# Side-chain swaps in a nanobody against acylphosphatase

The target is an acylphosphatase from Gammaproteobacteria.

Target sequence: MFLTVLKSRKIVVSGKVQGVYYRASTREVARQLGLTGWVKNMSNGDVEAITCGESADLDALQKWMQTGPDGASVTALQASEVEMQAFSDFSIIR

Starting nanobody, numbered sequentially along the chain: QVQLQESGGGLVQAGGSLRLSCAASGNYFSLLSIGWYRQAPGKEREFVAAINFADSTEYADSVKGRFTISRDNAKNTVYLQMNSLKPEDTAVYYCASGRGRYWGQGTQVTVSS

This is the structural model for those sequences.
Amino acid sequence: MFLTVLKSRKIVVSGKVQGVYYRASTREVARQLGLTGWVKNMSNGDVEAITCGESADLDALQKWMQTGPDGASVTALQASEVEMQAFSDFSIIR
Amino acid sequence: QVQLQESGGGLVQAGGSLRLSCAASGNYFSLLSIGWYRQAPGKEREFVAAINFADSTEYADSVKGRFTISRDNAKNTVYLQMNSLKPEDTAVYYCASGRGRYWGQGTQVTVSS
């Protein structure tokens, strides 16, 4: 069956990832993948996302996040499964 | 937004073949998981086949061995090759992405006995 268990994943990226449309691009990709959650800038310069969806779609977003939009330069990505959280859409938060 | 458009439906005799196409808009086609679903008159919509970004596929038991899903990232298109068609395959076929967040308008497939 195509539909199975939804999971939530925390993804943190480091590098030149703020001020380069990273959050806006992440939201667009996530919405096209049917994922929900949020993305925000962290005070240490990183970008953090909490995402919810099927594993395959989460994997696709994570793969895209390793590169990000053209202006970004990602030097590290950390991902972990987190307690299930439900969201109605995918938001940028401040 | 992802916009999806099906094509390739029609009338075919039992035992025949059709190839359905699902053209997708948007910049991130190669990341999408896209599935085919169908709905016959008086029945609920049912899963047919799906393909993910890594080209892993899944099929409903009723179509295994007869239908093949594939994707062409250069054309932003997913195909459903339907062989050995049976009258019970008659339905409106829909493609969908984003776990059903985005749906096409459907294409009619009619298999005559």

All structures and binding effects described here are computed, not measured.

## Candidate 1: D55S

Binder Asp55, in CDR2, has no stable contact with the target. Variant D55S is predicted to bind about as well as the starting design, which remains the incumbent. Serine makes no lasting contact either, which probably explains why the charge is dispensable.

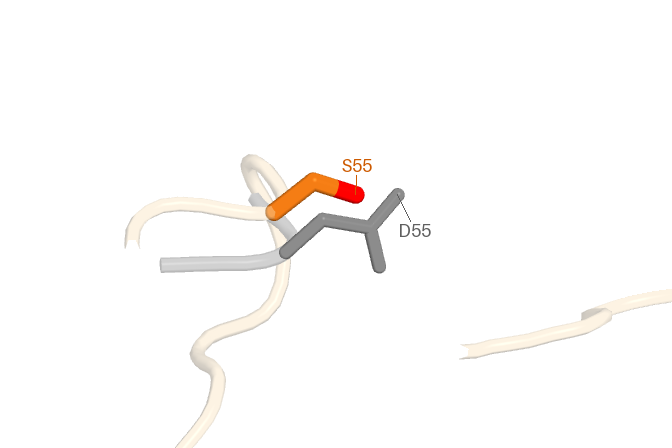
D55S, with the old side chain gray and the new one orange; target residues, blue in close-ups, are too distant to appear. These views use one predicted model apiece and draw its polar contacts as dashes; the text counts only contacts that most of the models share.

## Candidate 2: E58L

Binder Glu58, in CDR2, rests against target Phe2. Of the incumbent and the E58L variant, the better predicted binder is the variant, which takes over. Leucine keeps the contact, while binder Ala50 loses target Phe2 and binder Arg101 gains a hydrogen bond to the backbone of target Arg31. Removing a carboxylate from beside a nonpolar ring is a plausible benefit.

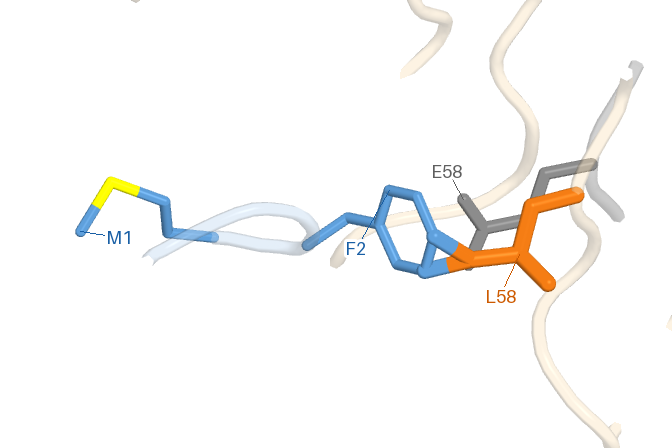
E58L beside target Met1 and Phe2.

## Candidate 3: N27H/F53R/Y102W

Binder Asn27 (CDR1) grazes target Gln32, and binder Phe53 (CDR2) lies against target Asp59 and Ala60. Binder Tyr102 (CDR3) meets target Gln32 and hydrogen-bonds to the backbone of target Arg31. Together, the swaps produce far looser predicted binding than the incumbent's and are discarded. No reliable binding arrangement emerges, and no single swap can be blamed.

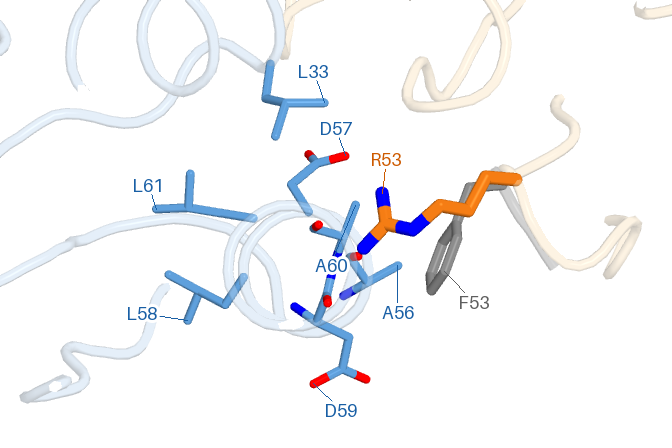
F53R, with the variant overlaid on the earlier design's pose, near target Leu33 and Ala56 through Leu61.

## Candidate 4: N52S

Binder Asn52, in CDR2, sits against target Ala56. Predicted affinity decreases sharply following N52S, so asparagine stays. Serine loses the contact, binder Leu32 shifts from target Gln32 to Leu33, and binder Arg101 loses its hydrogen bond. The shorter side chain may leave the loop poorly seated on the target helix.

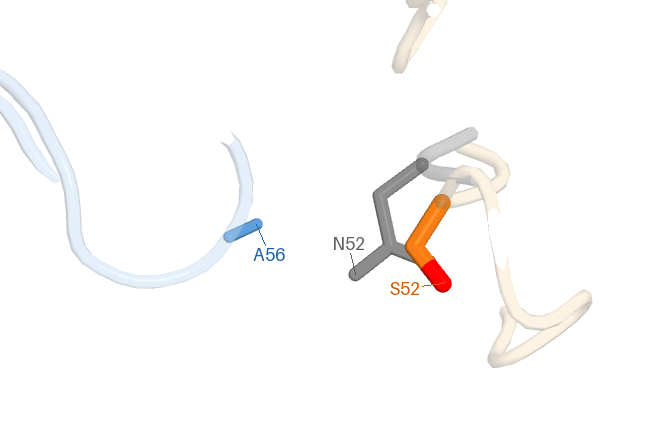
N52S beside target Ala56.

## Candidate 5: N27Y

Binder Asn27 only brushes target Gln32. According to the model, N27Y likely diminishes binding greatly, and the incumbent stands. Tyrosine touches that glutamine just as lightly, while binder Tyr28 gains target Trp64 and binder Arg99 loses target Leu6. These changes do not explain so large a loss.

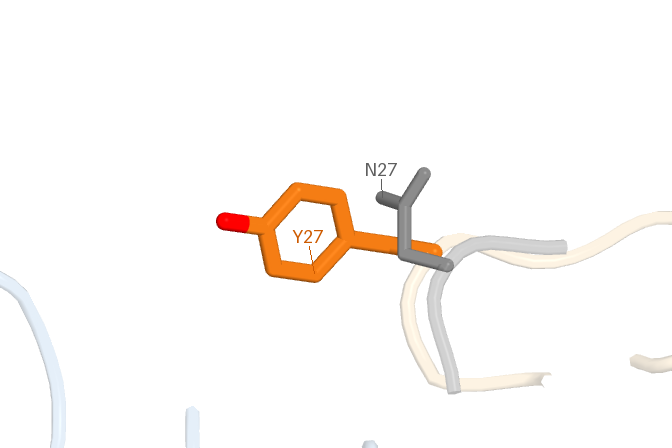
N27Y, with no target residue near enough to show.

## Candidate 6: L58K

Binder Leu58 leans on target Phe2. Given L58K, computed binding stays roughly level, and leucine is retained. Lysine finds no steady partner, although binder framework residue Tyr37 picks up target Met1. Leucine's packing therefore appears nonessential.

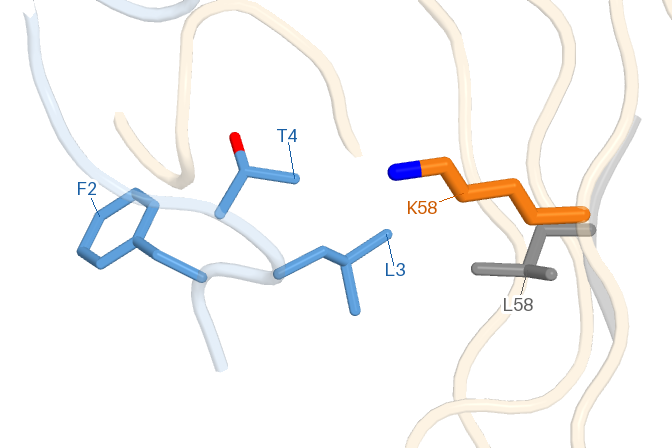
L58K near target Phe2, Leu3 and Thr4.

## Candidate 7: F53R/L58I/G98T

Binder Phe53 contacts target Asp59 and Ala60, and binder Leu58 contacts target Phe2. Binder Gly98, in CDR3, skims target Gln32, Leu33 and Gly34. Variant F53R/L58I/G98T behaves in the model as a severely compromised binder and is dropped. Its placement on the target is uncertain. Charge at position 53 or bulk at 98 could interfere, but the effects are not separated.

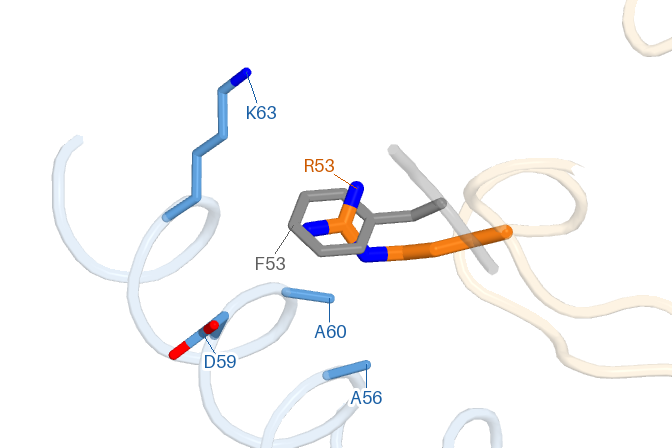
F53R near target Ala56, Asp59, Ala60 and Lys63.

## Candidate 8: L58Q

This swap replaces binder Leu58, which touches target Phe2, with a neutral amide. Neither the incumbent nor the variant is clearly the better predicted binder, so leucine stays. Glutamine, like lysine, gives up the contact at no evident cost, suggesting that E58L helps mainly by removing glutamate.

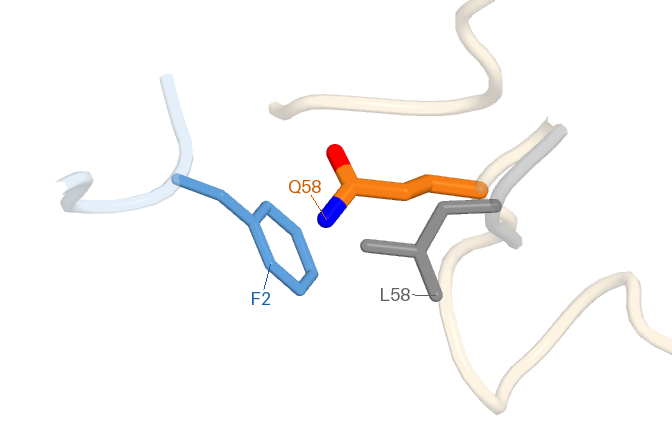
L58Q beside target Phe2.

## Candidate 9: A54D

Binder Ala54, in CDR2, has no consistent target partner. A54D produces tighter predicted binding and joins E58L in the incumbent. Aspartate also lacks a partner, but binder Ala50 and Arg99 both gain contact with target Phe2. That arginine also leaves target Leu6 and forms a salt bridge with target Asp57. The benefit seems indirect, perhaps through a small shift in how the binder sits.

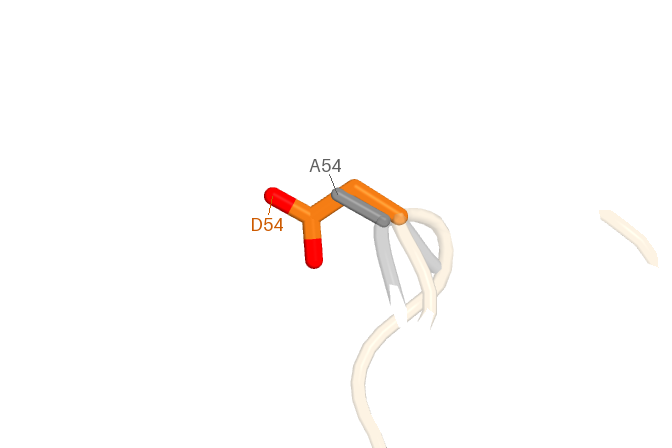
A54D, with no target residue within drawing range.

## Candidate 10: L58K

With Asp54 in place, binder Leu58 still lies against target Phe2. Predicted affinity is essentially maintained following L58K, and the incumbent is unchanged. Lysine merely grazes target Thr4, again suggesting that this position need not be hydrophobic.

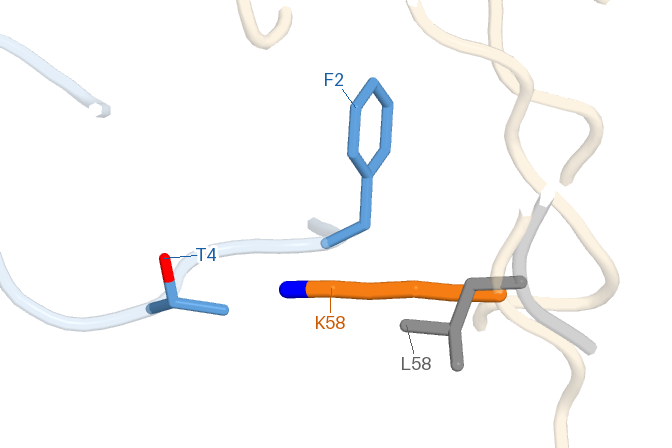
L58K near target Phe2 and Thr4.

## Candidate 11: N27L

Binder Asn27 has only a glancing contact with target Gln32. The model indicates that N27L likely weakens binding severely, so it is not kept. Leucine makes the same light contact, leaving the loss unexplained at the interface. Since tyrosine also fares badly, the small polar asparagine may support the shape of CDR1.

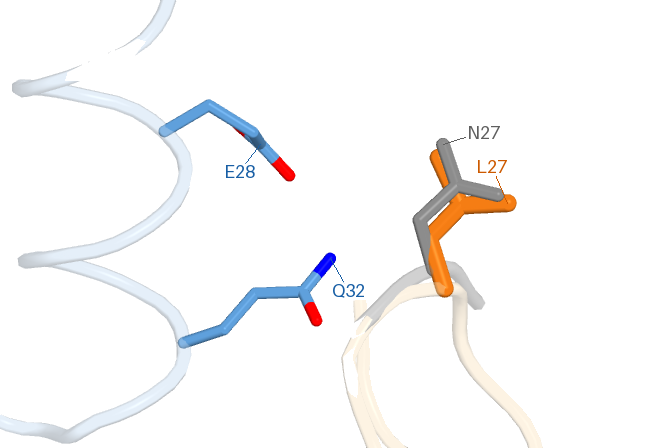
N27L near target Glu28 and Gln32.

## Candidate 12: L31F

Binder Leu31, in CDR1, nestles against target Ala60 and Trp64. Modelled binding stays about level with L31F, and leucine remains. Phenylalanine keeps both contacts and reaches target Lys63, so this helical surface seems to accept a ring without rewarding it.

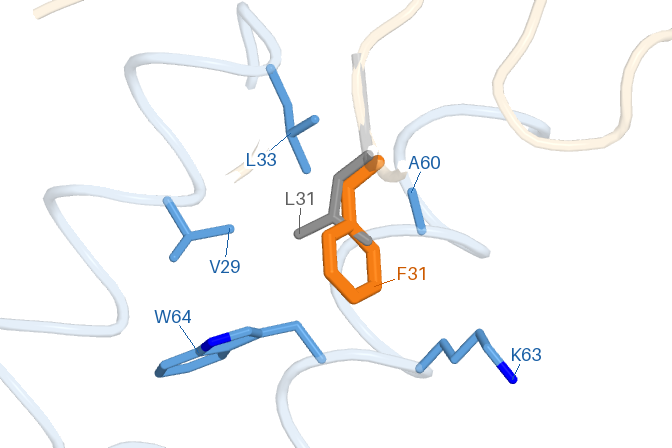
L31F among target Val29, Leu33, Ala60, Lys63 and Trp64.

## Candidate 13: D55S/L58K/R99G

Binder Asp55 has no stable partner, and binder Leu58 touches target Phe2. Binder Arg99, in CDR3, lies against the same phenylalanine and forms salt bridges with target Glu54 and Asp57. Variant D55S/L58K/R99G is predicted to be an improved binder and becomes the incumbent.

Binder Ser55 and Lys58 make no lasting contacts, and Gly99 only skims target Met1, Glu54 and Asp57. Binder Asn27 and Tyr28 gain backbone hydrogen bonds to target Gln32. Meanwhile, binder Leu32 leaves target Gln32, binder Asn52 leaves target Ala56, and binder Ser33 loses its hydrogen bond to target Asp57.

The binder may be resettling in favor of CDR1. D55S and L58K each change little in earlier incumbents, but R99G is untested alone, so the credit belongs to the combination.

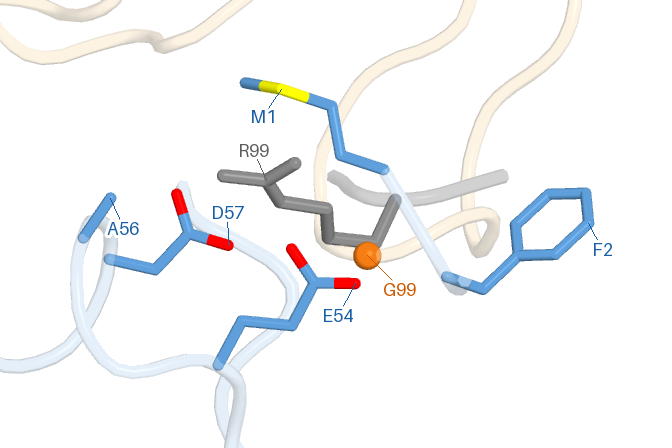
R99G near target Met1, Phe2, Glu54, Ala56 and Asp57.

## Candidate 14: L31W

Binder Leu31 still contacts target Ala60 and Trp64. Between the incumbent and L31W, the prediction favors neither, and the swap is not adopted. Tryptophan keeps those contacts and adds target Lys63, suggesting room for even the largest side chain.

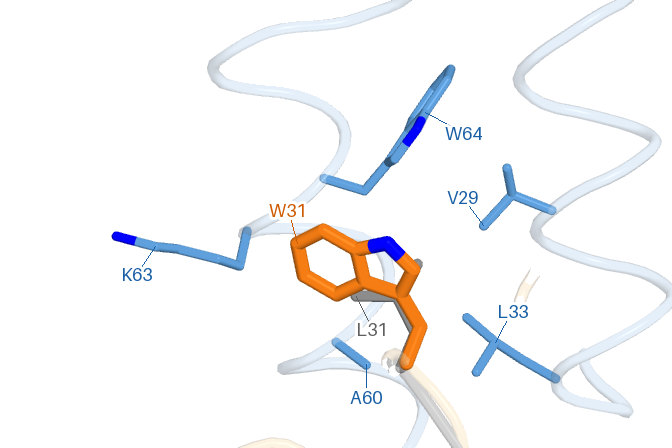
L31W among target Val29, Leu33, Ala60, Lys63 and Trp64.

## Candidate 15: L31Y

Tyrosine replaces binder Leu31 against target Ala60 and Trp64. L31Y produces roughly equivalent predicted binding, so leucine stays. Tyrosine retains both partners, and both it and binder Phe53 reach target Lys63. Leucine probably already supplies the useful nonpolar contact.

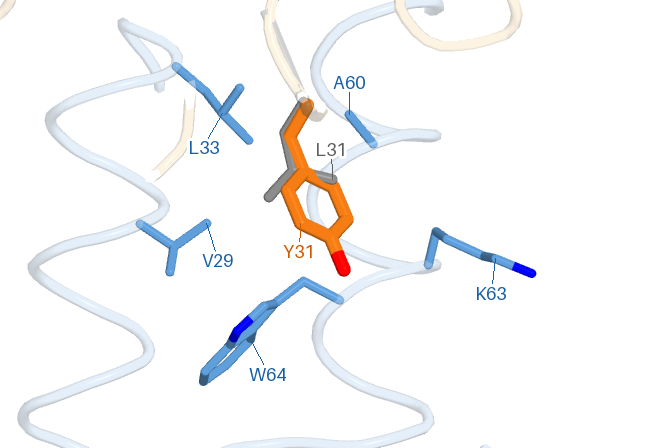
L31Y among target Val29, Leu33, Ala60, Lys63 and Trp64.

## Candidate 16: G98T

Binder Gly98 lightly touches target Leu33, Gly34 and Asp57. Computed affinity decreases steeply following G98T, and glycine is retained. Threonine instead brushes target Phe2, Thr4, Glu54 and Asp57. Its branched side chain may displace CDR3 or prevent a backbone shape that glycine allows.

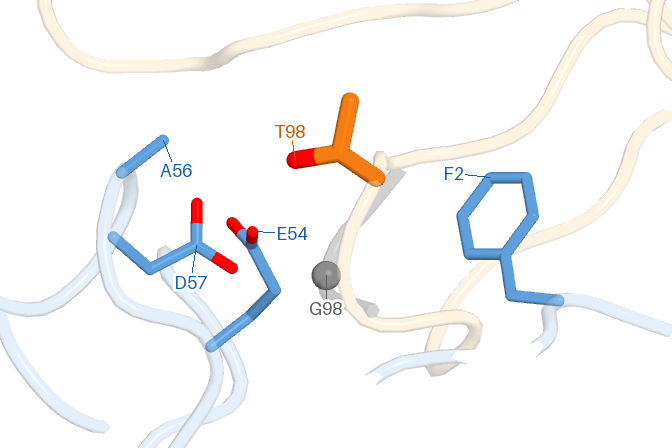
G98T, with the old binder overlaid on the new pose, near target Phe2, Glu54, Ala56 and Asp57.

## Candidate 17: Y102G

Binder Tyr102 hydrogen-bonds to the backbone of target Arg31. By the model's account, Y102G likely diminishes binding greatly, and the incumbent stands. Glycine makes no stable contact, and binder Asn27 and Tyr28 lose their backbone hydrogen bonds to target Gln32. The tyrosine thus appears to help hold CDR1 against this helix.

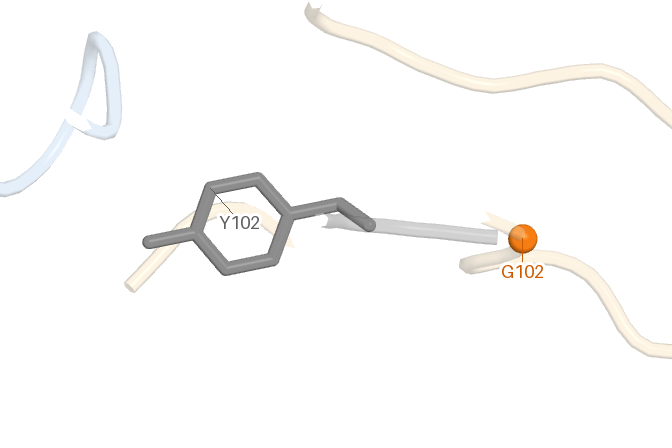
Y102G, with the old binder overlaid on the new pose and no target residue close enough to show.

## Candidate 18: L32Y/F53L/G100L

Binder Leu32 (CDR1) meets target Leu33, binder Phe53 meets target Asp59 and Ala60, and binder Gly100 (CDR3) has no steady partner. Given these swaps, predicted binding drops heavily, and none is kept. The complex cannot be modelled with confidence, so contacts offer no explanation.

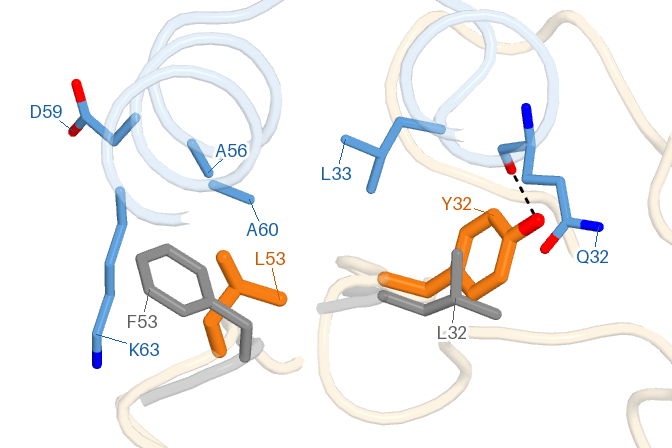
F53L and L32Y near target Gln32, Leu33, Ala56, Asp59, Ala60 and Lys63.

## The design carrying A54D/D55S/E58K/R99G

Candidate 13 is the best overall. It is predicted to bind far better than the starting design, with a confidently modelled interface.

Final sequence: QVQLQESGGGLVQAGGSLRLSCAASGNYFSLLSIGWYRQAPGKEREFVAAINFDSSTKYADSVKGRFTISRDNAKNTVYLQMNSLKPEDTAVYYCASGGGRYWGQGTQVTVSS

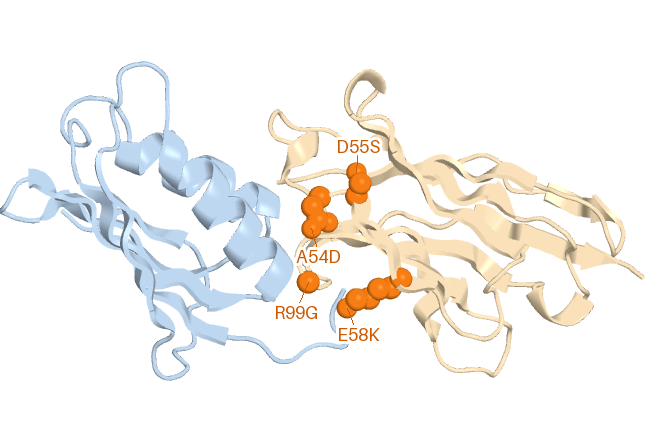
The final complex, with the target pale blue, the binder pale orange and side chains that differ from the start as orange spheres.

The predictions favor a binder that engages two helical stretches of the target. On the first, binder Tyr102 hydrogen-bonds to the backbone of target Arg31, and binder Asn27 and Tyr28 form backbone hydrogen bonds with target Gln32. Binder Tyr28 also covers target Glu28 and Val29, while binder Val2 and Leu32 meet target Gln32 and Leu33, respectively. On the second, binder Leu31 contacts target Ala60 and Trp64, and binder Phe53 contacts target Asp59 and Ala60. In the target's loops, Met1 meets binder Ala50, while Gly34 and the Ser88 backbone meet binder Arg101.

Within the binder, the predictions favor keeping asparagine at 27 and 52, glycine at 98 and tyrosine at 102. Leucine suffices at 31, where aromatic rings add contact without predicted gain. Position 58 accepts leucine, lysine or glutamine and seems to disfavor glutamate. Aspartate is favored at 54, as is glycine at 99 alongside Ser55 and Lys58, despite the lost salt bridges.

The predictions argue against large hydrophobic residues at 27, serine at 52, threonine at 98 and removing the side chain at 102. Keeping binder Phe53 is prudent, since every candidate replacing it fares far worse, although each also carries other swaps.